# Mutating a nanobody against a DUF3303 domain-containing protein

Target, a DUF3303 domain-containing protein: MPYLLVNIYFPPHKGQEIGKKTLEVFQKFPEDPSIAKRVLQGAVMRTKNGILSMSVSEIPEGKLEEAIDRTNELLDAFSEIEGVNAEVLTVATLVEAMEMIGLKMPS

Starting nanobody binder, numbered sequentially along its chain: EVQLLESGGGLVQPGGSLRLSCAASGFTFDDFYDSWVRQAPGKGPEWVSAIFEAFDFTDYADSVKGRFTISRDNSKNTLYLQMNSLRAEDTAVYYCAKDSFAFAGPASYRGQGTLVTVSS

Predicted structure:
């Protein structure tokens, strides 16, 4: 099963626009475990590139294209806000996923 | 083993006040999108309020603006809803929710709810 990583960098000075859009996104795009199972619970942190929202999901067999399509639809909702940048990556293992987003697995 | 536990509901007269609490456990990161949702008897769920501290953002449904205040105490990992000037139409089961971005949409956690009854 592949893992899907979604990193979204938000400009810190546009918090009201981002907050409002985030509320719309959460209402419009409820979680669908049939196409993705959440692995990393909400990691939001300040970085040199803005406020980073990280997610890692495990994708059921045969669902990767549908999963990417829904992710791009979600990210399009943020495209109206100048300075929002996103990365969508696929990897084969959980360890690879965590290393790509800068987290190290314990031990 | 994420858990959300609502409390603070009860019976109150119109014009009264209540403070709801939502204690969270099993989370390892500080910033989530926290919200309150309510469901009146025989009706569908209605969004009430949300807070996303990372963006210094709060918002309210028009029906509660000026009467309700959402807040969070990060040291206790607890979400609050201060409800003032309560009305009969505020009668509902109140749920807290925590959301974070996940692939394909936010992952949502909900508590069991706490009943608020506004009645003479």
């Amino acid at each position: 099963m592949p893992y899907l990583l979604v990193n979204i960098y938000f400009p810190p000075h546009k918090g009201q626009e981002i907050g409002k859009k985030t509320l719309e996104v959460f209402q419009k795009f409820p979680e669908d475990p049939s196409i993705a199972k959440r692995v990393l619970q909400g990691a939001v942190m300040r970085t040199k590139n803005g406020i980073l929202s990280m997610s890692v999901s495990e994708i059921p067999e045969g669902k990767l294209e549908e999963a990417i399509d829904r992710t791009n639809e979600l990210l399009d909702a943020f495209s109206e806000i100048e300075g929002v940048n996103a990365e969508v990556l696929t990897v084969a293992t959980l360890v690879e996923a965590m290393e790509m987003i800068g987290l190290k697995m314990p031990s | 083993e994420v858990q959300l536990l609502e409390s603070g509901g009860g019976l109150v007269q119109p014009g009264g006040s209540l403070r709801l609490s939502c204690a969270a456990s099993g989370f390892t990161f500080d910033d989530f999108y926290d919200s309150w949702v309510r469901q009146a008897p025989g009706k569908g769920p209605e969004w009430v309020s949300a807070i996303f501290e990372a963006f210094d953002f709060t918002d309210y449904a028009d029906s509660v603006k000026g009467r309700f205040t959402i807040s969070r105490d990060n040291s206790k990992n607890t979400l609050y809803l201060q409800m003032n000037s309560l009305r009969a139409e505020d009668t509902a089961v109140y749920y807290c929710a925590k959301d974070s971005f996940a692939f394909a949409g936010p992952a949502s956690y909900r508590g069991q709810g706490t009943l608020v009854t506004v009645s003479s």

All structures and binding effects here are predicted by a model, and none is an experimental finding.

## Mutant 1

Does mutating the binder with F55->Y and A102->R leave binding unchanged?

Result: No, predicted binding drops sharply. In CDR2, F55 rests against target F10, G15, I18 and I51, while A102 in CDR3 only grazes the target. The mutant cannot be placed reliably. A hydroxyl may suit that nonpolar patch poorly, or arginine may lack room.

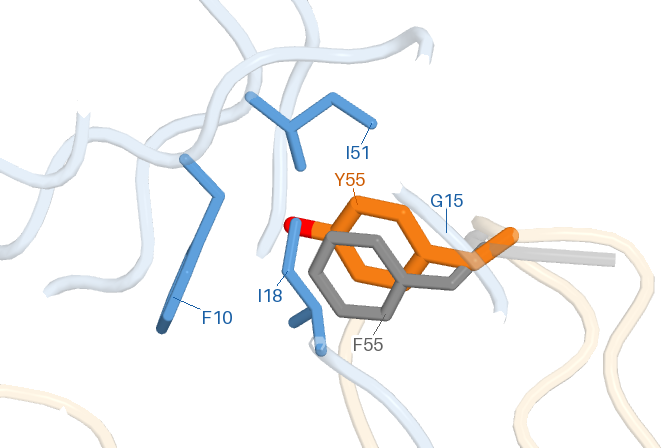
Binder F55->Y overlaid on the earlier pose near target F10, G15, I18 and I51, with the old side chain gray, the new orange and target residues blue. The close-ups each come from a single predicted structure, whose polar contacts are dashed; the discussion ignores those that don't recur across predictions.

## Mutant 2

What would you expect if G26->A, F55->Y and D59->Q were applied to the binder?

Result: Expect much weaker binding. Binder G26 has no lasting contact, but D59 forms a salt bridge with target K20 that neutral glutamine cannot keep. No dependable pose emerges. Tyrosine 55 is again a suspect, though it is not tested alone.

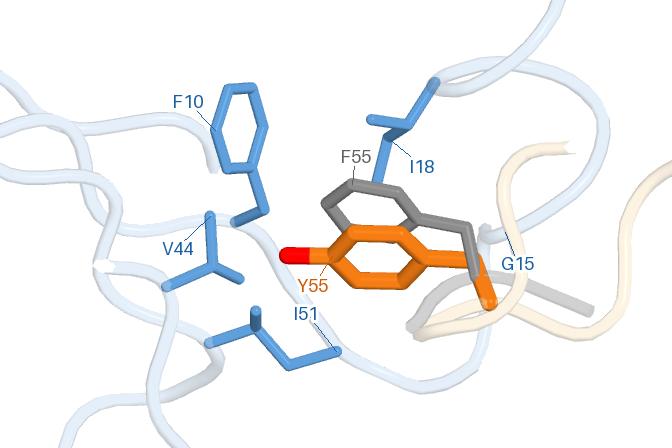
F55->Y overlaid on the earlier pose near target F10, I18, V44 and I51.

## Mutant 3

Which direction does binding move with binder mutations F29->D, S100->N and A104->N?

Result: Steeply downward in the prediction. Binder F29 lies against target L40 and A43, S100 hydrogen-bonds to the target's G42 backbone, and A104 fits against target I35 and R70. The mutant's placement is uncertain, but putting a charge beside nonpolar side chains is one plausible cost.

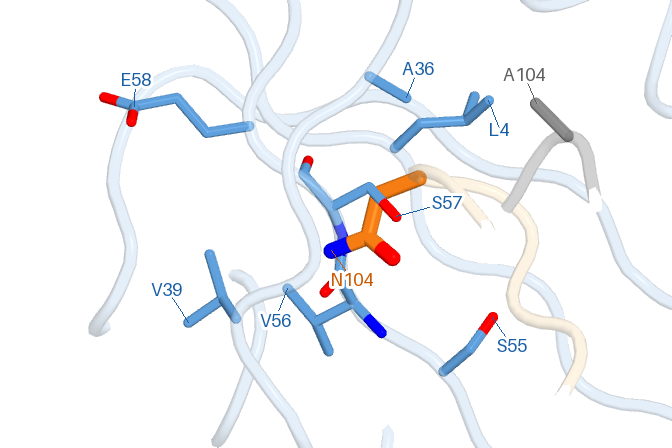
A104->N overlaid on the earlier pose near target L4, A36, V56 and S57.

## Mutant 4

If the F27->G, Y33->R mutant were made, would it lose grip on the target?

Result: Yes, its predicted grip loosens greatly. In CDR1, F27 merely brushes target Q41, whereas Y33 covers the target's helical T22, L23 and F26. No clear pose remains. Arginine may match this uncharged surface badly, and glycine may make the loop too mobile.

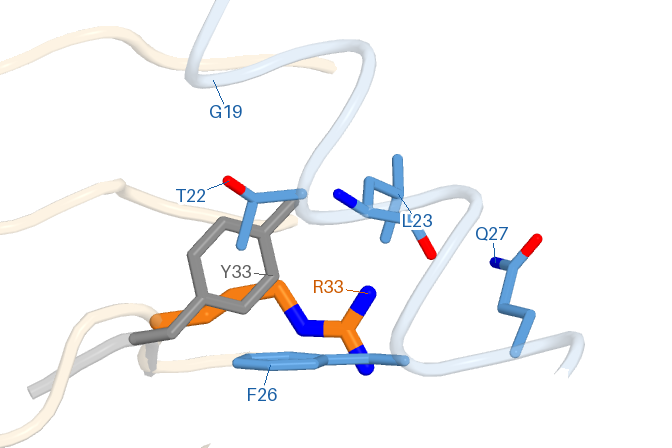
Y33->R overlaid on the earlier pose near target T22, L23 and F26.

## Mutant 5

How do binder mutations F29->W and Y33->F change affinity for the target?

Result: They probably lower it, the model predicts. Both positions stay aromatic, but the ring facing target L40 and A43 grows, and the one facing target T22, L23 and F26 loses its hydroxyl. With no trustworthy pose, crowding by tryptophan is only a guess.

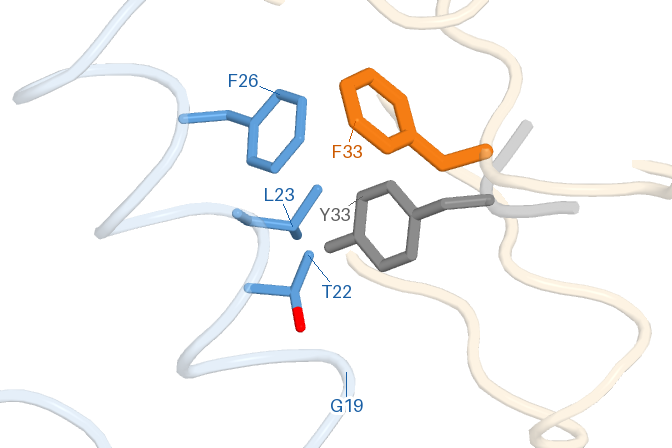
Y33->F beside target G19, T22, L23 and F26.

## Mutant 6

Does combining S100->G with A107->L leave binding unchanged?

Result: No, computed binding goes down. Glycine removes the hydroxyl that bonds to the backbone of target G42, and leucine adds bulk where binder A107 meets target R38. Either could disturb CDR3, but the new contacts are too uncertain to say.

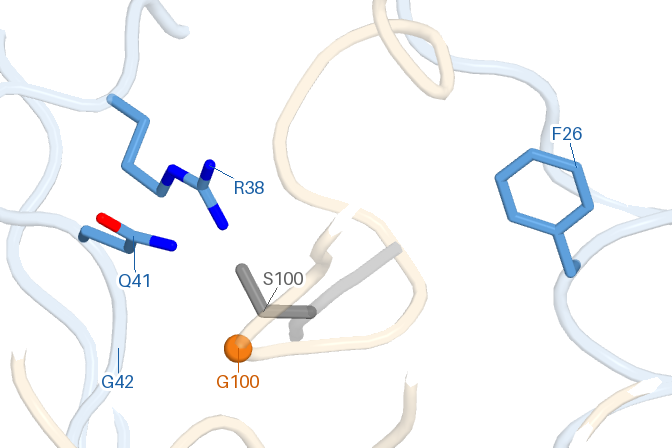
S100->G beside target F26, R38, Q41 and G42.

## Mutant 7

What would you expect from a binder carrying A54->W and D99->L?

Result: Expect weaker binding. Binder A54 scarcely reaches target V44 and I51, and D99 leans on target F26. Larger nonpolar groups might seem to suit both places, yet the model settles on no reliable arrangement. Their shapes may not fit the available space.

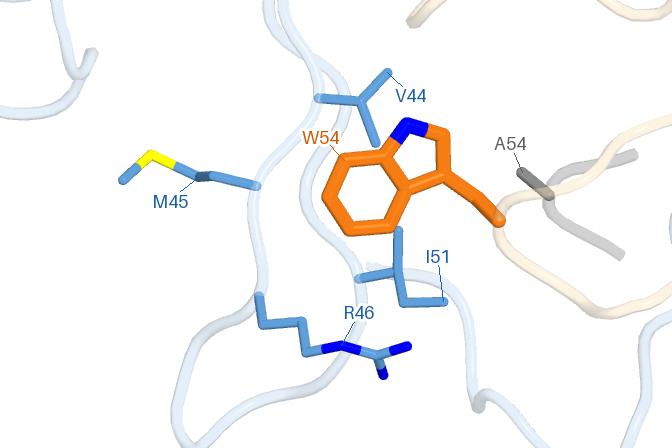
A54->W beside target V44, M45, R46 and I51.

## Mutant 8

Which direction does binding move with D99->L and Y109->Q?

Result: Downward, as modelled, so the starting design remains the running best. Binder Y109 lies along target R38 and hydrogen-bonds to Q41. Glutamine can form hydrogen bonds but offers arginine no flat ring. The pose is unresolved, and leucine near target F26 could equally be responsible.

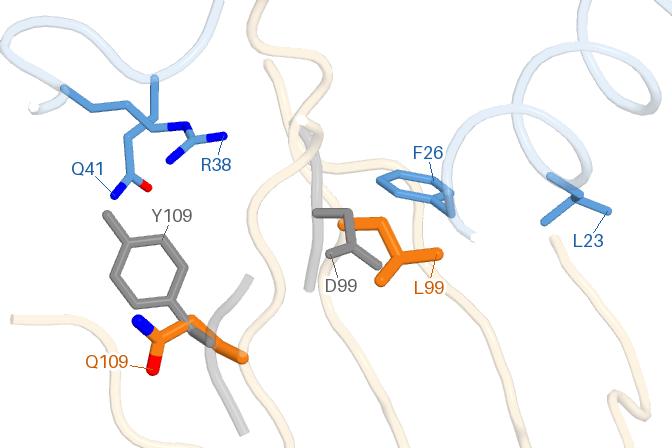
Y109->Q and D99->L with target L23, F26, R38 and Q41.

## Mutant 9

If the A54->F, F103->P mutant were made, would it lose grip on the target?

Result: No, its predicted grip tightens, and it becomes the running best. Where alanine hardly made contact, binder F54 spreads over target strand residues V44, M45, R46 and I51. Binder P103 keeps the old contacts with target L4, V6 and S57 and adds S55 and V56. The new phenyl ring plausibly buries more surface while proline stiffens CDR3, but the gain belongs to the pair.

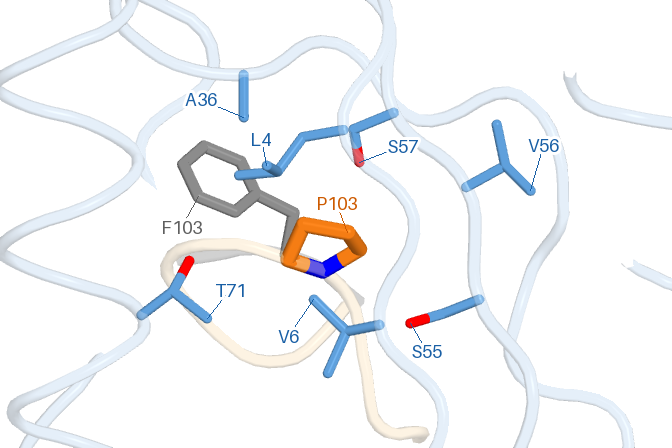
F103->P beside target L4, V6, S55, V56 and S57.

## Mutant 10

How do F57->H and D99->M change affinity for the target?

Result: They are predicted to lower it greatly. Binder F57 lies across the target helix at Q16, G19 and K20, where glycine leaves room for a ring. The more polar histidine may cover this spot less well, or methionine may fit badly by target F26. No credible pose decides between them.

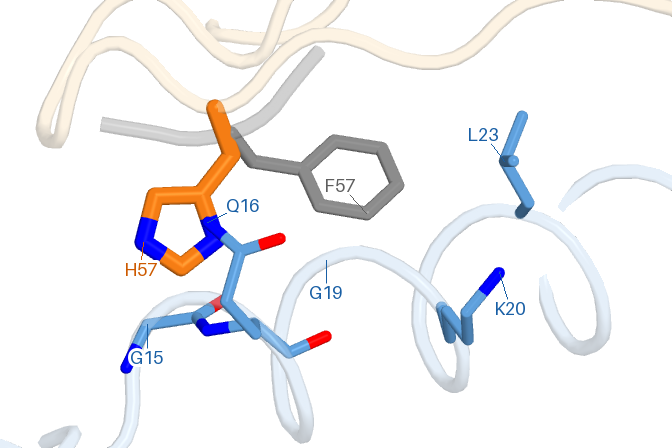
F57->H overlaid on the earlier pose near target Q16, G19 and K20.

## Mutant 11

Does combining F101->L, A104->S and G105->W leave binding unchanged?

Result: No, predicted binding goes down. Binder F101 sits among target I8, F10, T22, F26 and F78, but the pose shifts and L101 meets target L23 and Q27 instead. Binder S104 loses alanine's contacts, including backbone hydrogen bonds to target R70 and T71, while W105 reaches target E31. Binder F32 moves onto target F10, T22 and V44, apparently without making up for the displaced CDR3.

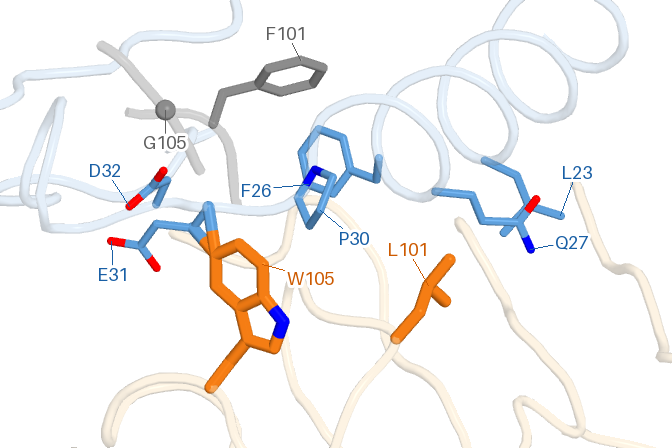
F101->L and G105->W near target L23, Q27 and E31, with the old binder overlaid on the new pose.

## Mutant 12

What would you expect if F52->L, T58->I and D99->G were applied to the binder?

Result: Expect stronger binding, probably; this becomes the running best. Binder L52 still touches target T22, I58 has no persistent contact, and G99 only skims target F26. Elsewhere, binder F32 gains target F10 and V44, and P106 gains target V25. Binder D31 leaves target A43 and V44, and D59 loses its salt bridge. Smaller residues at 52 and 99 may let their neighbours settle onto nonpolar surface, though no mutation is isolated.

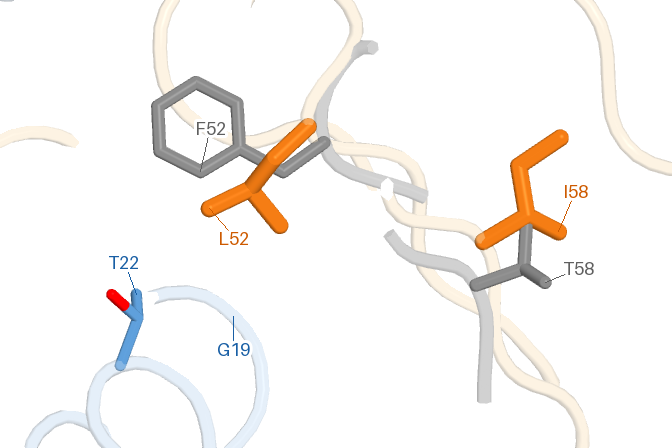
F52->L and T58->I with target G19 and T22.

## Mutant 13

Which direction does binding move with G105->E, P106->K and Y109->P?

Result: Far downward, by prediction. Binder P106 nestles among target V25, F26, F29 and L74, with G105 close to L74 as well. Charges probably suit this greasy patch poorly, and proline at 109 removes the aromatic ring lying on target R38 and Q41. The mutant has no well-defined pose.

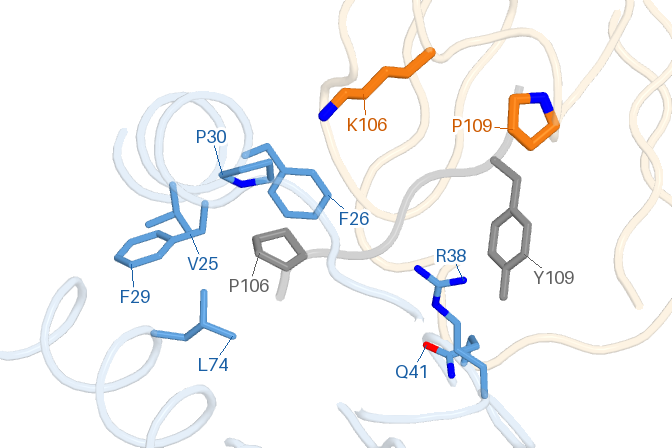
P106->K and Y109->P overlaid on the earlier pose near target V25, F26, F29, R38 and Q41.

## Mutant 14

If the F32->S, P106->L mutant were made, would it lose grip on the target?

Result: Yes, its modelled grip loosens greatly. Serine gives up the contacts of binder F32 with target F10, T22 and V44. Binder L106 keeps only target F26 from proline's patch, and binder F101 loses that same residue. Both mutations strip away nonpolar packing, which likely explains the drop.

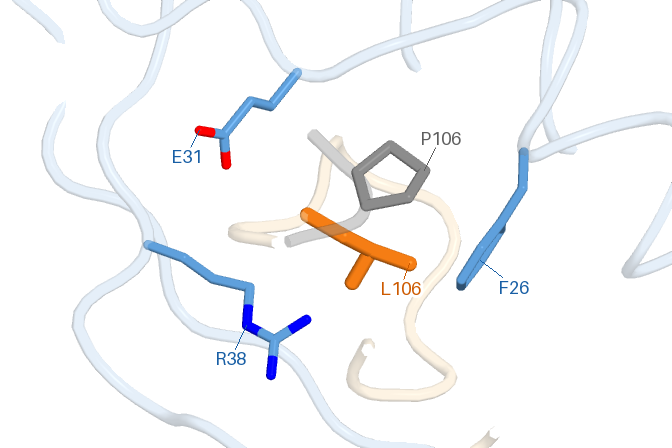
P106->L near target F26, E31 and R38, with the old binder overlaid on the new pose.

## Mutant 15

How do F57->L, S100->N and P103->F change affinity for the target?

Result: They lower predicted affinity sharply. The binder loses its flat ring over target Q16, G19, K20 and L23, lengthens the side chain by target G42, and returns a bulky ring to the site by target L4 and V6. Without a reliable pose, the contacts cannot apportion the loss.

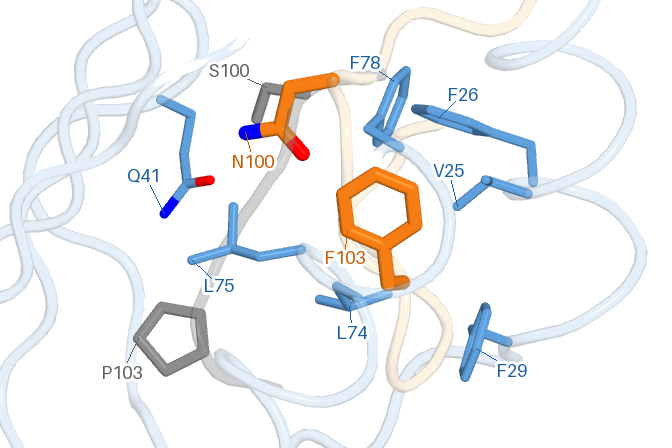
P103->F and S100->N overlaid on the earlier pose near target F26, Q41, L74 and F78.

## Mutant 16

Does restoring two starting residues, through G99->D and P103->F, leave binding unchanged?

Result: No, computed binding goes down. Binder D99 regains target F26, but F103 touches target V6 and T71, giving up L4 and S57. Binder P106 also loses target V25, F29 and L74. Compact residues at one or both positions may help the whole loop seat.

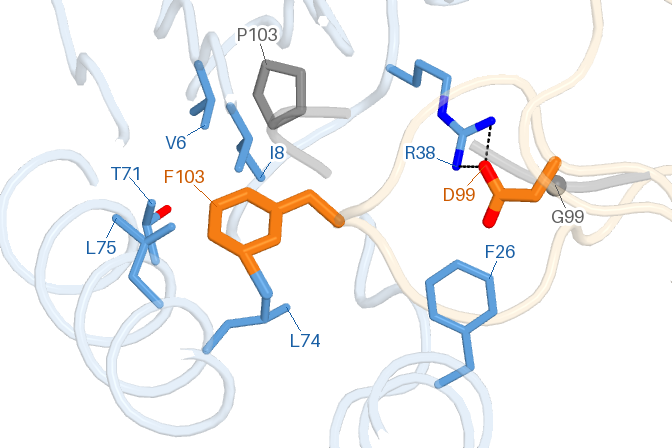
P103->F and G99->D near target V6, F26 and T71, with the old binder overlaid on the new pose.

## Mutant 17

What would you expect from a binder carrying D56->L and Y109->H?

Result: Expect much weaker binding. Binder D56 bonds to target Q16 through its backbone, which leucine could also do, so any cost there may involve loop shape. Histidine offers target R38 and Q41 a smaller ring than tyrosine. Both readings are tentative, since the mutant's position is unclear.

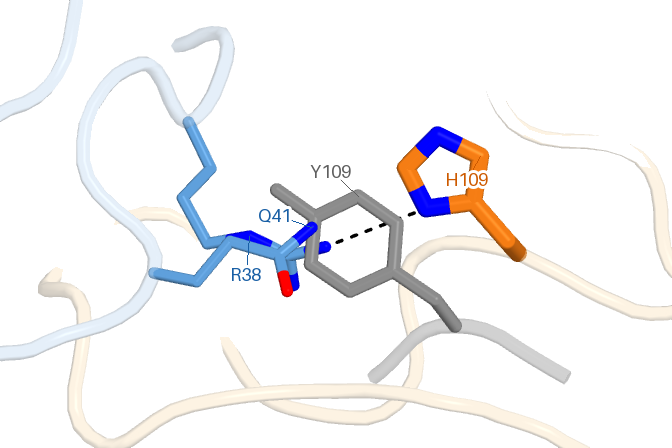
Y109->H beside target R38 and Q41.

## Mutant 18

Which direction does binding move with F54->A and S100->N?

Result: Nowhere; predicted binding stays about flat, and the running best stands. Binder A54 keeps target I51 but loses V44, M45 and R46. Binder N100 rests on target G42 and hydrogen-bonds to S53 instead, while binder F29 also gains G42. A loss at 54 and a gain at 100 may cancel, or both may matter little.

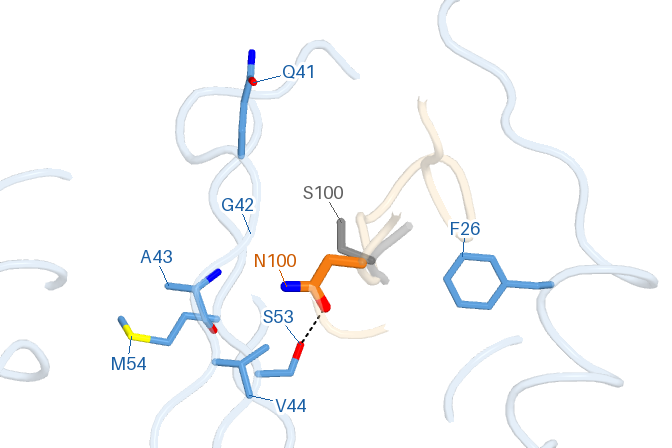
S100->N beside target Q41, G42 and S53.

## Mutant 19

If the Y33->L, S100->N mutant were made, would it lose grip on the target?

Result: No, its predicted grip tightens, making it the running best. Binder L33 keeps target F26 while releasing T22 and L23. Binder N100 sits against target G42 and moves the hydrogen bond to the Q41 backbone. Binder F55 gains target P12, although D56 loses its bond to target Q16 and P106 leaves target L74. Asparagine's longer reach may suit this loop, but the mixed contact changes do not clearly explain the gain.

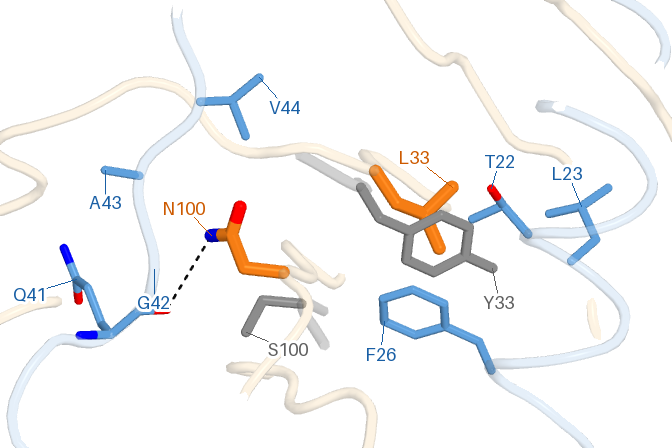
S100->N and Y33->L with target T22, L23, F26, Q41 and G42.

## What this target wants from a binder

Mutant 19 is the overall best, carrying Y33->L, F52->L, A54->F, T58->I, D99->G, S100->N and F103->P. It is predicted to bind far better than the start, with moderate confidence in the modelled interface.

Final sequence: EVQLLESGGGLVQPGGSLRLSCAASGFTFDDFLDSWVRQAPGKGPEWVSAILEFFDFIDYADSVKGRFTISRDNSKNTLYLQMNSLRAEDTAVYYCAKGNFAPAGPASYRGQGTLVTVSS

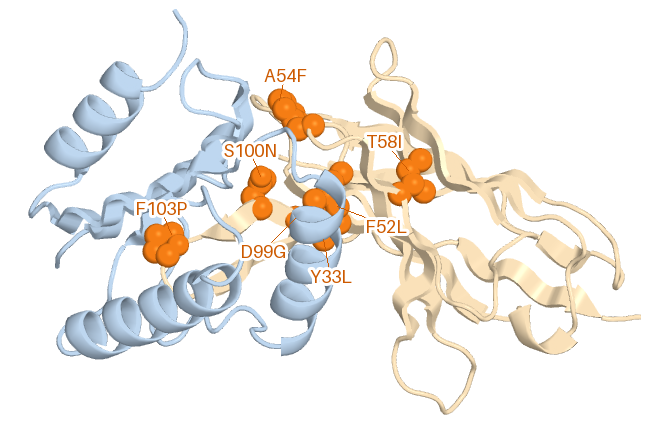
The final complex, with the target pale blue, the binder pale orange and side chains that differ from the start as orange spheres.

The predictions favor aromatic coverage of the target's nonpolar surfaces. Binder F101 sits among target I8, F10, F26, L74 and F78, and binder F32 and F55 also converge on F10. Binder F54 covers the target strand from V44 to R46, F57 covers the target helix around G19, and binder F29 meets target L40 and A43.

Around these rings, they favor compact CDR3 residues: glycine at 99, proline at 103 against target L4 and V6, alanine at 104 with its backbone bonded to target R70 and T71, and proline at 106 against target V25, F26 and F29. Leucine serves at binder positions 33 and 52. Position 100 appears to suit a hydrogen-bonding side chain facing the target's Q41–G42 loop, and 109 a tyrosine along target R38.

The predictions disfavor mutants that put charged or polar groups on the nonpolar patches, add bulk at binder positions 102 and 104 to 107, or replace binder F55, F57, F101 or Y109. Every mutant combines mutations, so each preference for a single position remains an inference.